# A two-helix minibinder against a bacterial HAD family acid phosphatase

A lysine on a surface loop marked this site on the target, a bacterial HAD family acid phosphatase. Beside it lay a hydrophobic patch bordered by glutamates.

Target sequence: MHKAVIFDIDGTLADSRHRLQYIEQQPKQWDKFFSESLKDRYIPAVYNEYKKHKKAGNKIMILTGRPEVQRTITEEWLYKKDIRYDELYMCPNKLTNTPQHEVKEAVILSLILQYKLIAAYDDNELMKPIYNRLNIPFFLVQNNKIKE

Starting binder: MSLEELKELLKRLYSAWRILTVMEVEKRFQEGGFSEEEKEEIDRELDKVLEKADKAFRRFMRKLKKA

The two are predicted to dock like this:
Amino acid sequence: MHKAVIFDIDGTLADSRHRLQYIEQQPKQWDKFFSESLKDRYIPAVYNEYKKHKKAGNKIMILTGRPEVQRTITEEWLYKKDIRYDELYMCPNKLTNTPQHEVKEAVILSLILQYKLIAAYDDNELMKPIYNRLNIPFFLVQNNKIKE
Amino acid sequence: MSLEELKELLKRLYSAWRILTVMEVEKRFQEGGFSEEEKEEIDRELDKVLEKADKAFRRFMRKLKKA
């Protein structure tokens, strides 16, 4: 099986902190929060891991909780940051009320049938038990740094 | 594997199947070739399939549980 790695976007590849202001107050400005995502900077520590895996010939899987309705703007951001990926998995629009870690778990379970998952990067601590149960090396991203 | 671990595994696998089914349908709608009327009909049929599957899964899980 081909080796593959998984990258989350928000808080992992992309620094979304500059737009948190739009959802920290009431009423929440979700449209602005999402449209400002094009202005996100990449997170250098995670981008270096992406480049390392890409150079090694590993498949790059992007696994984000962003809903499918945001696919075009998300693909634009990835293109602008020169992030080339083999697959982009997003949250189905029908399932936006489903906990994101459950949606991601479903995708991960399908991926283990096709790939050897050798690393995963995410800022969501709820992903840790999911990757641990599957013996997939998990790298938590916090404060724009990779924790171990 | 304990019975409790098996039950938890089965719940997670069923949840994954359900989520992946929805994802595949949405992916196919994005690829094009369906009118809005066709998408609505397919979505209604998907709801029927999922409802029947949910009932069957819940019945099976009840048979595994010891009172």

All structures and changes in binding described here were computed, and none was measured.

The binder's first helix laid Ala16, Ile19, Leu20, Val22 and Met23 across the patch, while Asp43 and Asp47 on its second helix paired with the target's loop lysine, Lys94. Each round made substitutions in the best design so far and was judged against it.

## The hydrophobic patch and the lysine loop

In round 1, isoleucine in place of Met23 and tryptophan in place of Asp47 gave a predicted loss. Methionine had reached the target's Pro92 and Val107, whereas the shorter isoleucine touched only Pro92. Tryptophan gave up the salt bridge to Lys94 and found no lasting partner, and the binder's Glu26 lost part of its hold on the loop. Either substitution could have been responsible.

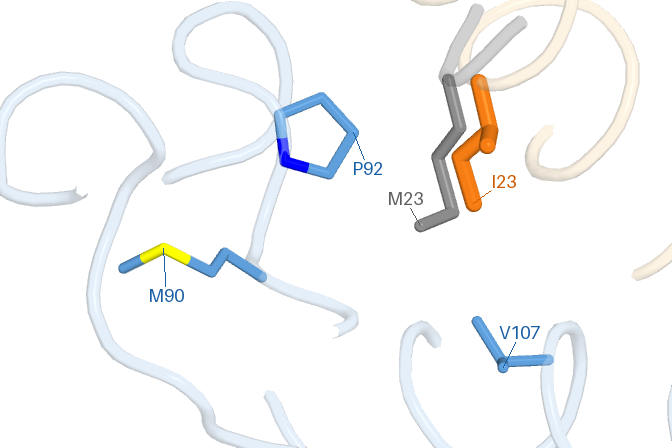
Isoleucine in place of Met23, with the old side chain gray, the new one orange and the target's Met90, Pro92 and Val107 blue. Dashes in these pictures mark polar contacts in a single prediction; the text follows the consensus of the predictions, so the two can differ.

Round 2 put tyrosine in place of both Ala16 and Leu20, with arginine in place of Ile19, and the modelled interface deteriorated sharply. The original residues had all converged on the target's Ala106. No reliable pose emerged, so crowding and a charge among hydrophobic neighbours were only plausible causes.

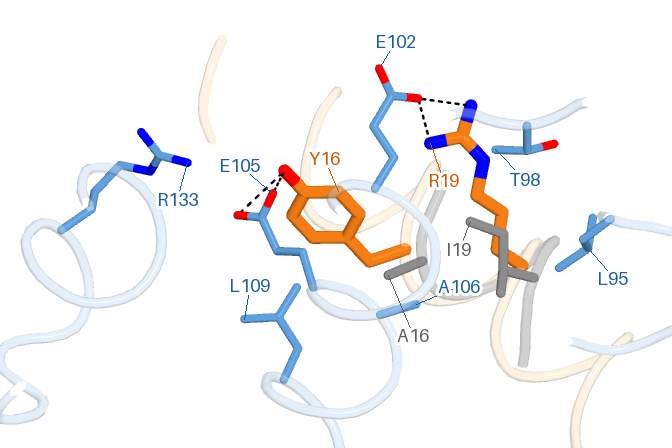
Arginine in place of Ile19 and tyrosine in place of Ala16, near the target's Leu95, Glu102 and Ala106.

With valine in place of Ile19, glutamate in place of Asp43 and alanine in place of Asp47, round 3 scored far below the starting design. Ile19 had nestled against the target's Leu95, Glu102, Val103 and Ala106. Trimming it while altering both partners of Lys94 may have loosened two anchors at once, but the variant could not be placed with confidence.

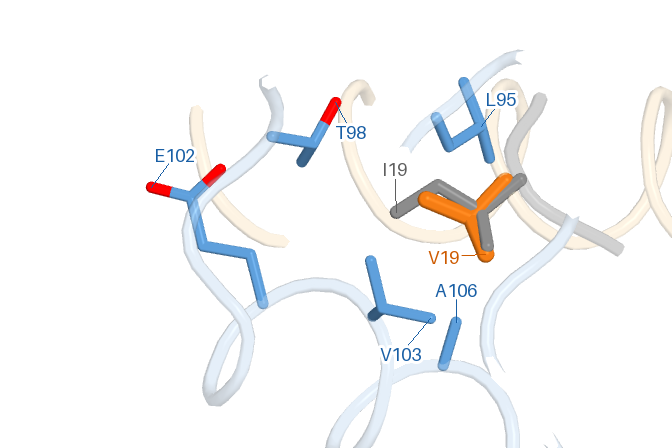
Valine in place of Ile19, among the target's Leu95, Glu102, Val103 and Ala106.

Round 4 combined serine in place of Arg12, leucine in place of Val22 and proline in place of Asp43, for a large predicted loss. Arg12 had formed a salt bridge with the target's Glu105, and Val22 had rested on Pro92, Lys94 and Leu95. Serine cannot form that bridge and proline tends to disrupt helices, though the uncertain pose left the cause open.

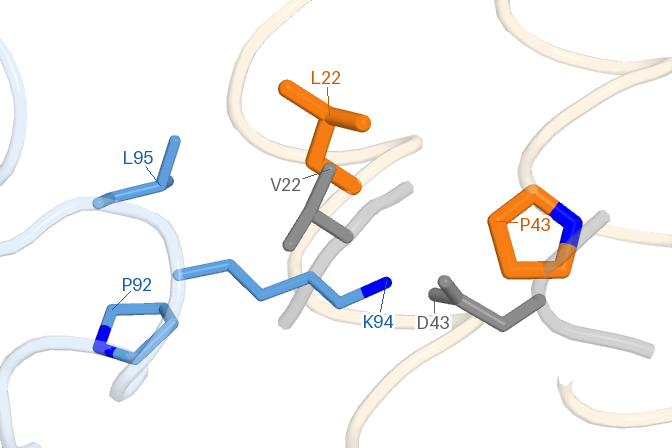
Leucine in place of Val22 and proline in place of Asp43, beside the target's Pro92, Lys94 and Leu95.

Glutamine in place of Asp43, alone in round 5, was predicted to diminish binding greatly. A neutral amide could not keep the salt bridge to the target's Lys94, and no dependable arrangement appeared. Perhaps glutamine removed that interaction without offering a useful replacement.

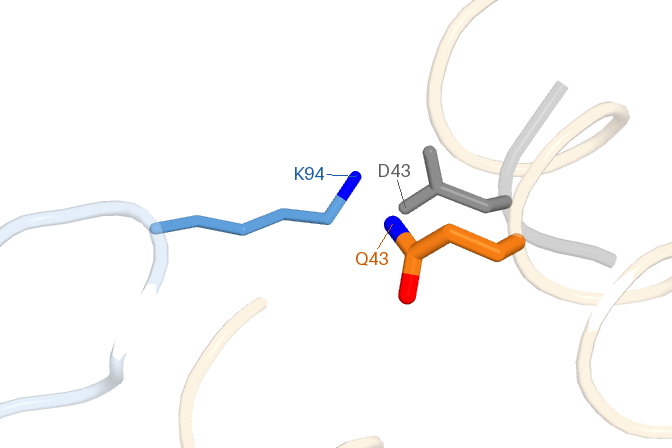
Glutamine in place of Asp43, with the target's Lys94.

In round 6, with methionine in place of Leu20, predicted affinity was much lower. Leucine had sat against the target's Ala106 and Ser110, and the variant had no well-defined pose. Since both side chains are hydrophobic, leucine's compact, branched shape probably mattered.

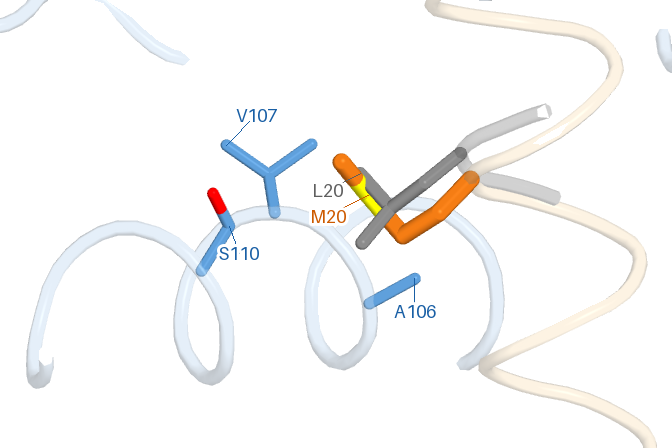
Methionine in place of Leu20, near the target's Ala106, Val107 and Ser110.

## The polar rim and its neighbours

Round 7 put leucine in place of Glu26 and scored below the starting design. Glutamate had hydrogen-bonded to the backbone of the target's Asn93 and Lys94. Leucine touched Glu68 and Pro92 but could not make those bonds, which probably explained the loss. The binder's Ala16 also slipped off the target's Ala106.

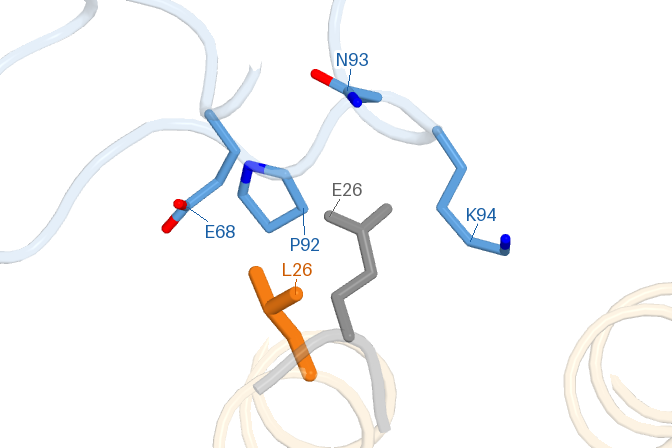
Leucine in place of Glu26, with the target's Glu68, Pro92, Asn93 and Lys94.

Glutamate in place of Gln30 left predicted affinity about the same in round 8 and was not kept. The hydrogen bond to the target's Glu68 disappeared without replacement, suggesting that it had contributed little.

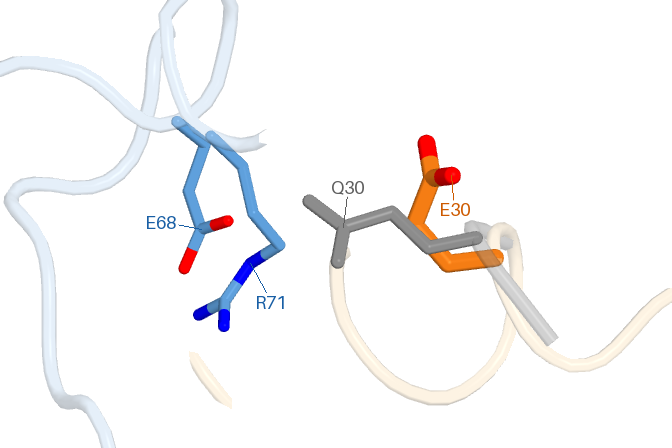
Glutamate in place of Gln30, near the target's Glu68 and Arg71.

Round 9 brought alanine in place of both Arg12 and Leu20, plus methionine in place of Gln30, and the predicted loss was large. The old side chains had engaged target residues including Glu105, Ala106 and Glu68, respectively. With no trustworthy pose to inspect, the two truncations seemed the likelier causes, since position 30 had just tolerated a change.

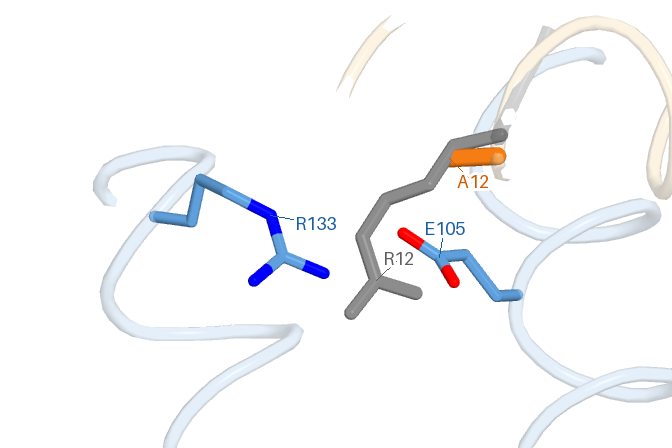
Alanine in place of Arg12, with the target's Glu105 and Arg133.

In round 10, arginine in place of Ser15 was predicted to boost binding. Serine had only grazed the target's Glu102, whereas arginine lay against it and formed salt bridges to both Glu102 and Glu105. The binder's Arg12 lost its own bridge to Glu105, apparently a worthwhile trade. This became the best design so far.

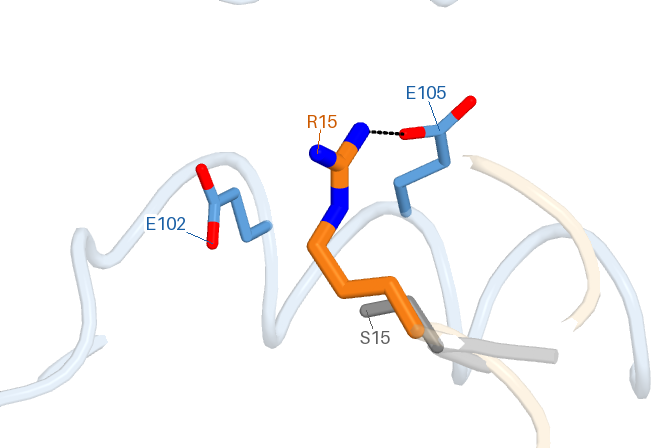
Arginine in place of Ser15, beside the target's Glu102 and Glu105.

Round 11 put tyrosine in place of both Arg15 and Asp47, and the modelled interface deteriorated badly. Neither ring could preserve the salt bridges to the target's Glu102, Glu105 and Lys94. That was a reasonable explanation, although the binder's position was too uncertain to confirm it.

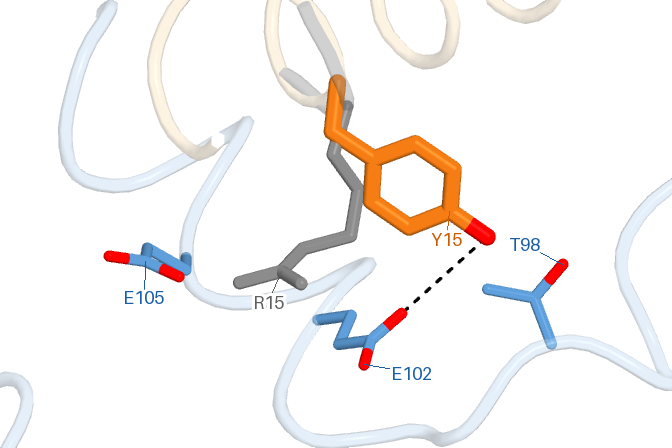
Tyrosine in place of Arg15, near the target's Thr98, Glu102 and Glu105.

Arginine in place of Gln30 and phenylalanine in place of Asp43 produced a predicted gain in round 12. Arg30 turned the hydrogen bond with the target's Glu68 into a salt bridge, while lying against the like-charged Arg71. Phe43 leaned on the target's Lys94, whose bridges to both binder aspartates were now gone. Lysine's long hydrocarbon stem can suit an aromatic ring, so packing may have replaced charge pairing. Neither substitution was tested alone, and both were carried forward with Arg15.

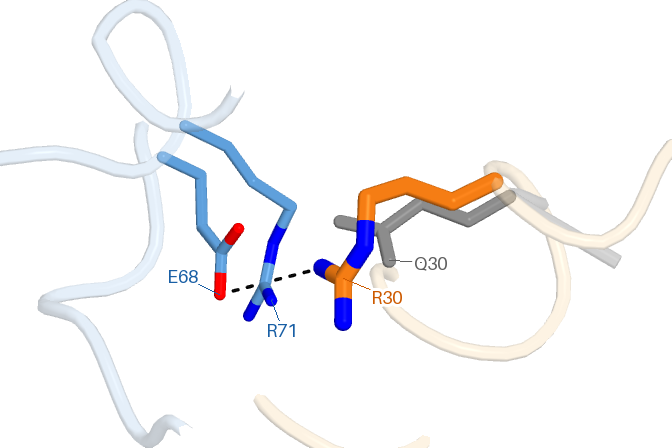
Arginine in place of Gln30, with the target's Glu68 and Arg71.

## Along the first helix's binding face

Round 13, with histidine in place of Arg15 and leucine in place of Ile19, scored far below the best design so far. Histidine touched and hydrogen-bonded to the target's Glu102 but made no salt bridges. Leucine exchanged the target's Val103 for Thr98, and the binder's Arg30 shifted its packing from Arg71 to Glu68. Lost charge pairing and an altered hydrophobic fit could both have contributed.

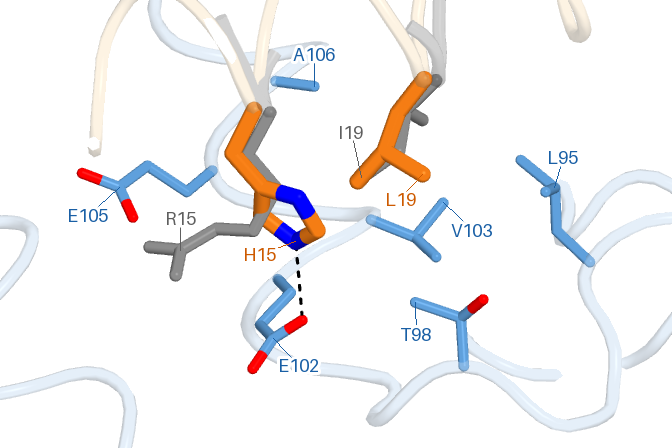
Leucine in place of Ile19 and histidine in place of Arg15, near the target's Thr98, Glu102, Val103 and Glu105.

In round 14, phenylalanine in place of Arg12, alanine in place of Val22 and lysine in place of Glu26 made predicted affinity far lower. Arg12 had touched the target's Arg133, while Val22 and Glu26 had held the lysine loop. The new pose was unreliable, but alanine offers less packing surface, and lysine's side chain cannot accept hydrogen bonds as glutamate's does.

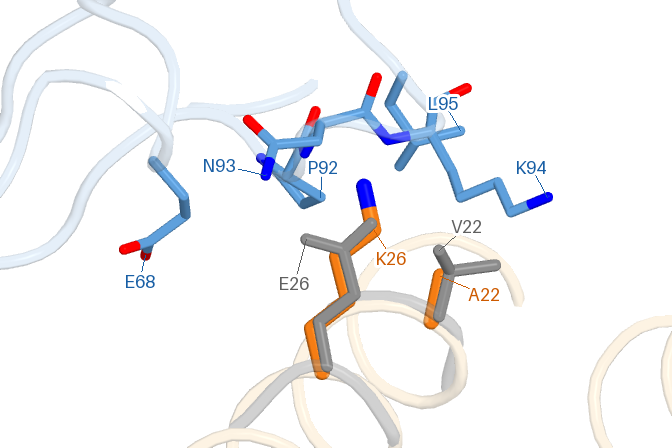
Lysine in place of Glu26 and alanine in place of Val22, overlaid on the earlier design's pose beside the target's Pro92, Asn93, Lys94 and Leu95.

## Beyond the contact surface

Aspartate in place of Glu8 made no appreciable difference to predicted binding in round 15. Neither side chain engaged the target consistently, and Glu8 stayed.

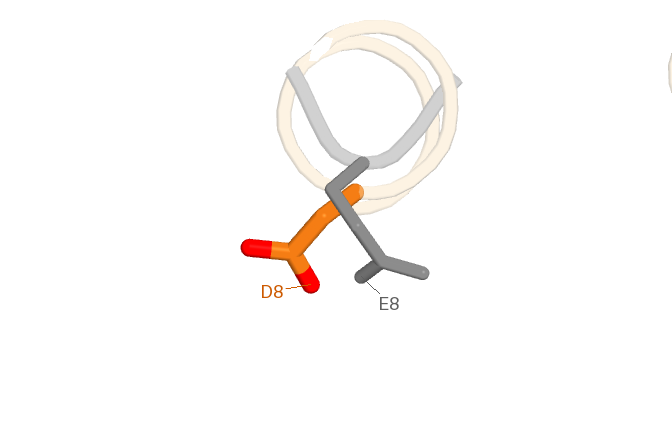
Aspartate in place of Glu8, with no target residue close enough to draw.

Round 16 put phenylalanine in place of Leu50, glutamate in place of Lys65 and leucine in place of Ala67, and the modelled interface improved. None of these positions held a persistent target contact before or after, although the binder's Val22 regained its earlier contact with the target's Pro92. The contacts did not establish a cause. All three substitutions were kept.

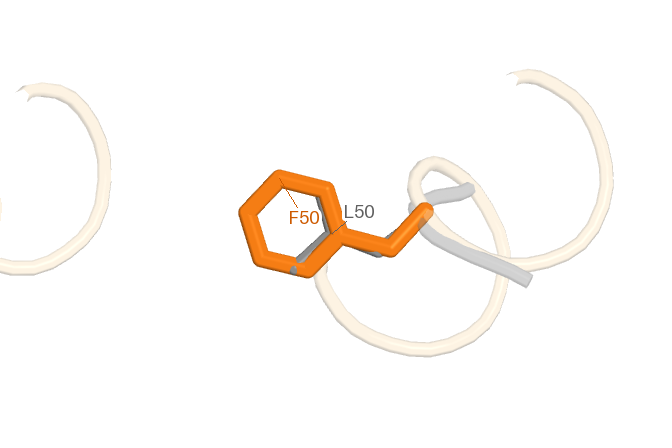
Phenylalanine in place of Leu50, with no target residue near enough to show.

## The interface as a whole

The best design overall came from round 16 and scored far above the start, carrying Arg15, Arg30, Phe43, Phe50, Glu65 and Leu67.

Final binder: MSLEELKELLKRLYRAWRILTVMEVEKRFREGGFSEEEKEEIFRELDKVFEKADKAFRRFMRKLEKL

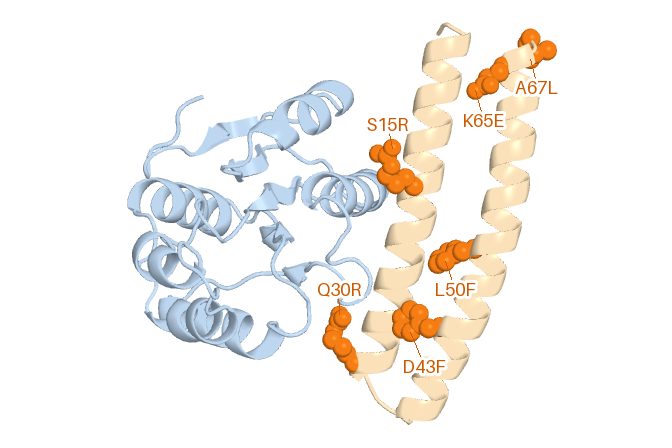
The final complex, with the target pale blue, the binder pale orange and side chains that differ from the start as orange spheres.

The predictions favored a binder whose Ala16, Ile19, Leu20, Val22 and Met23 covered the target's patch from Pro92 and Leu95 to Ala106 and Val107. Every variant that altered this row fared worse, although only Leu20 was changed alone.

Around that row, they favored arginine at binder position 15 facing the target's Glu102, and glutamate at 26 to hydrogen-bond to the loop backbone. Arginine at 30 facing Glu68 and phenylalanine at 43 against Lys94 were favored as a pair. They argued against methionine at 20, leucine at 26 and glutamine at 43, and, less directly, against giving up the positive charge at 15 or adding bulk and charge around the target's Ala106.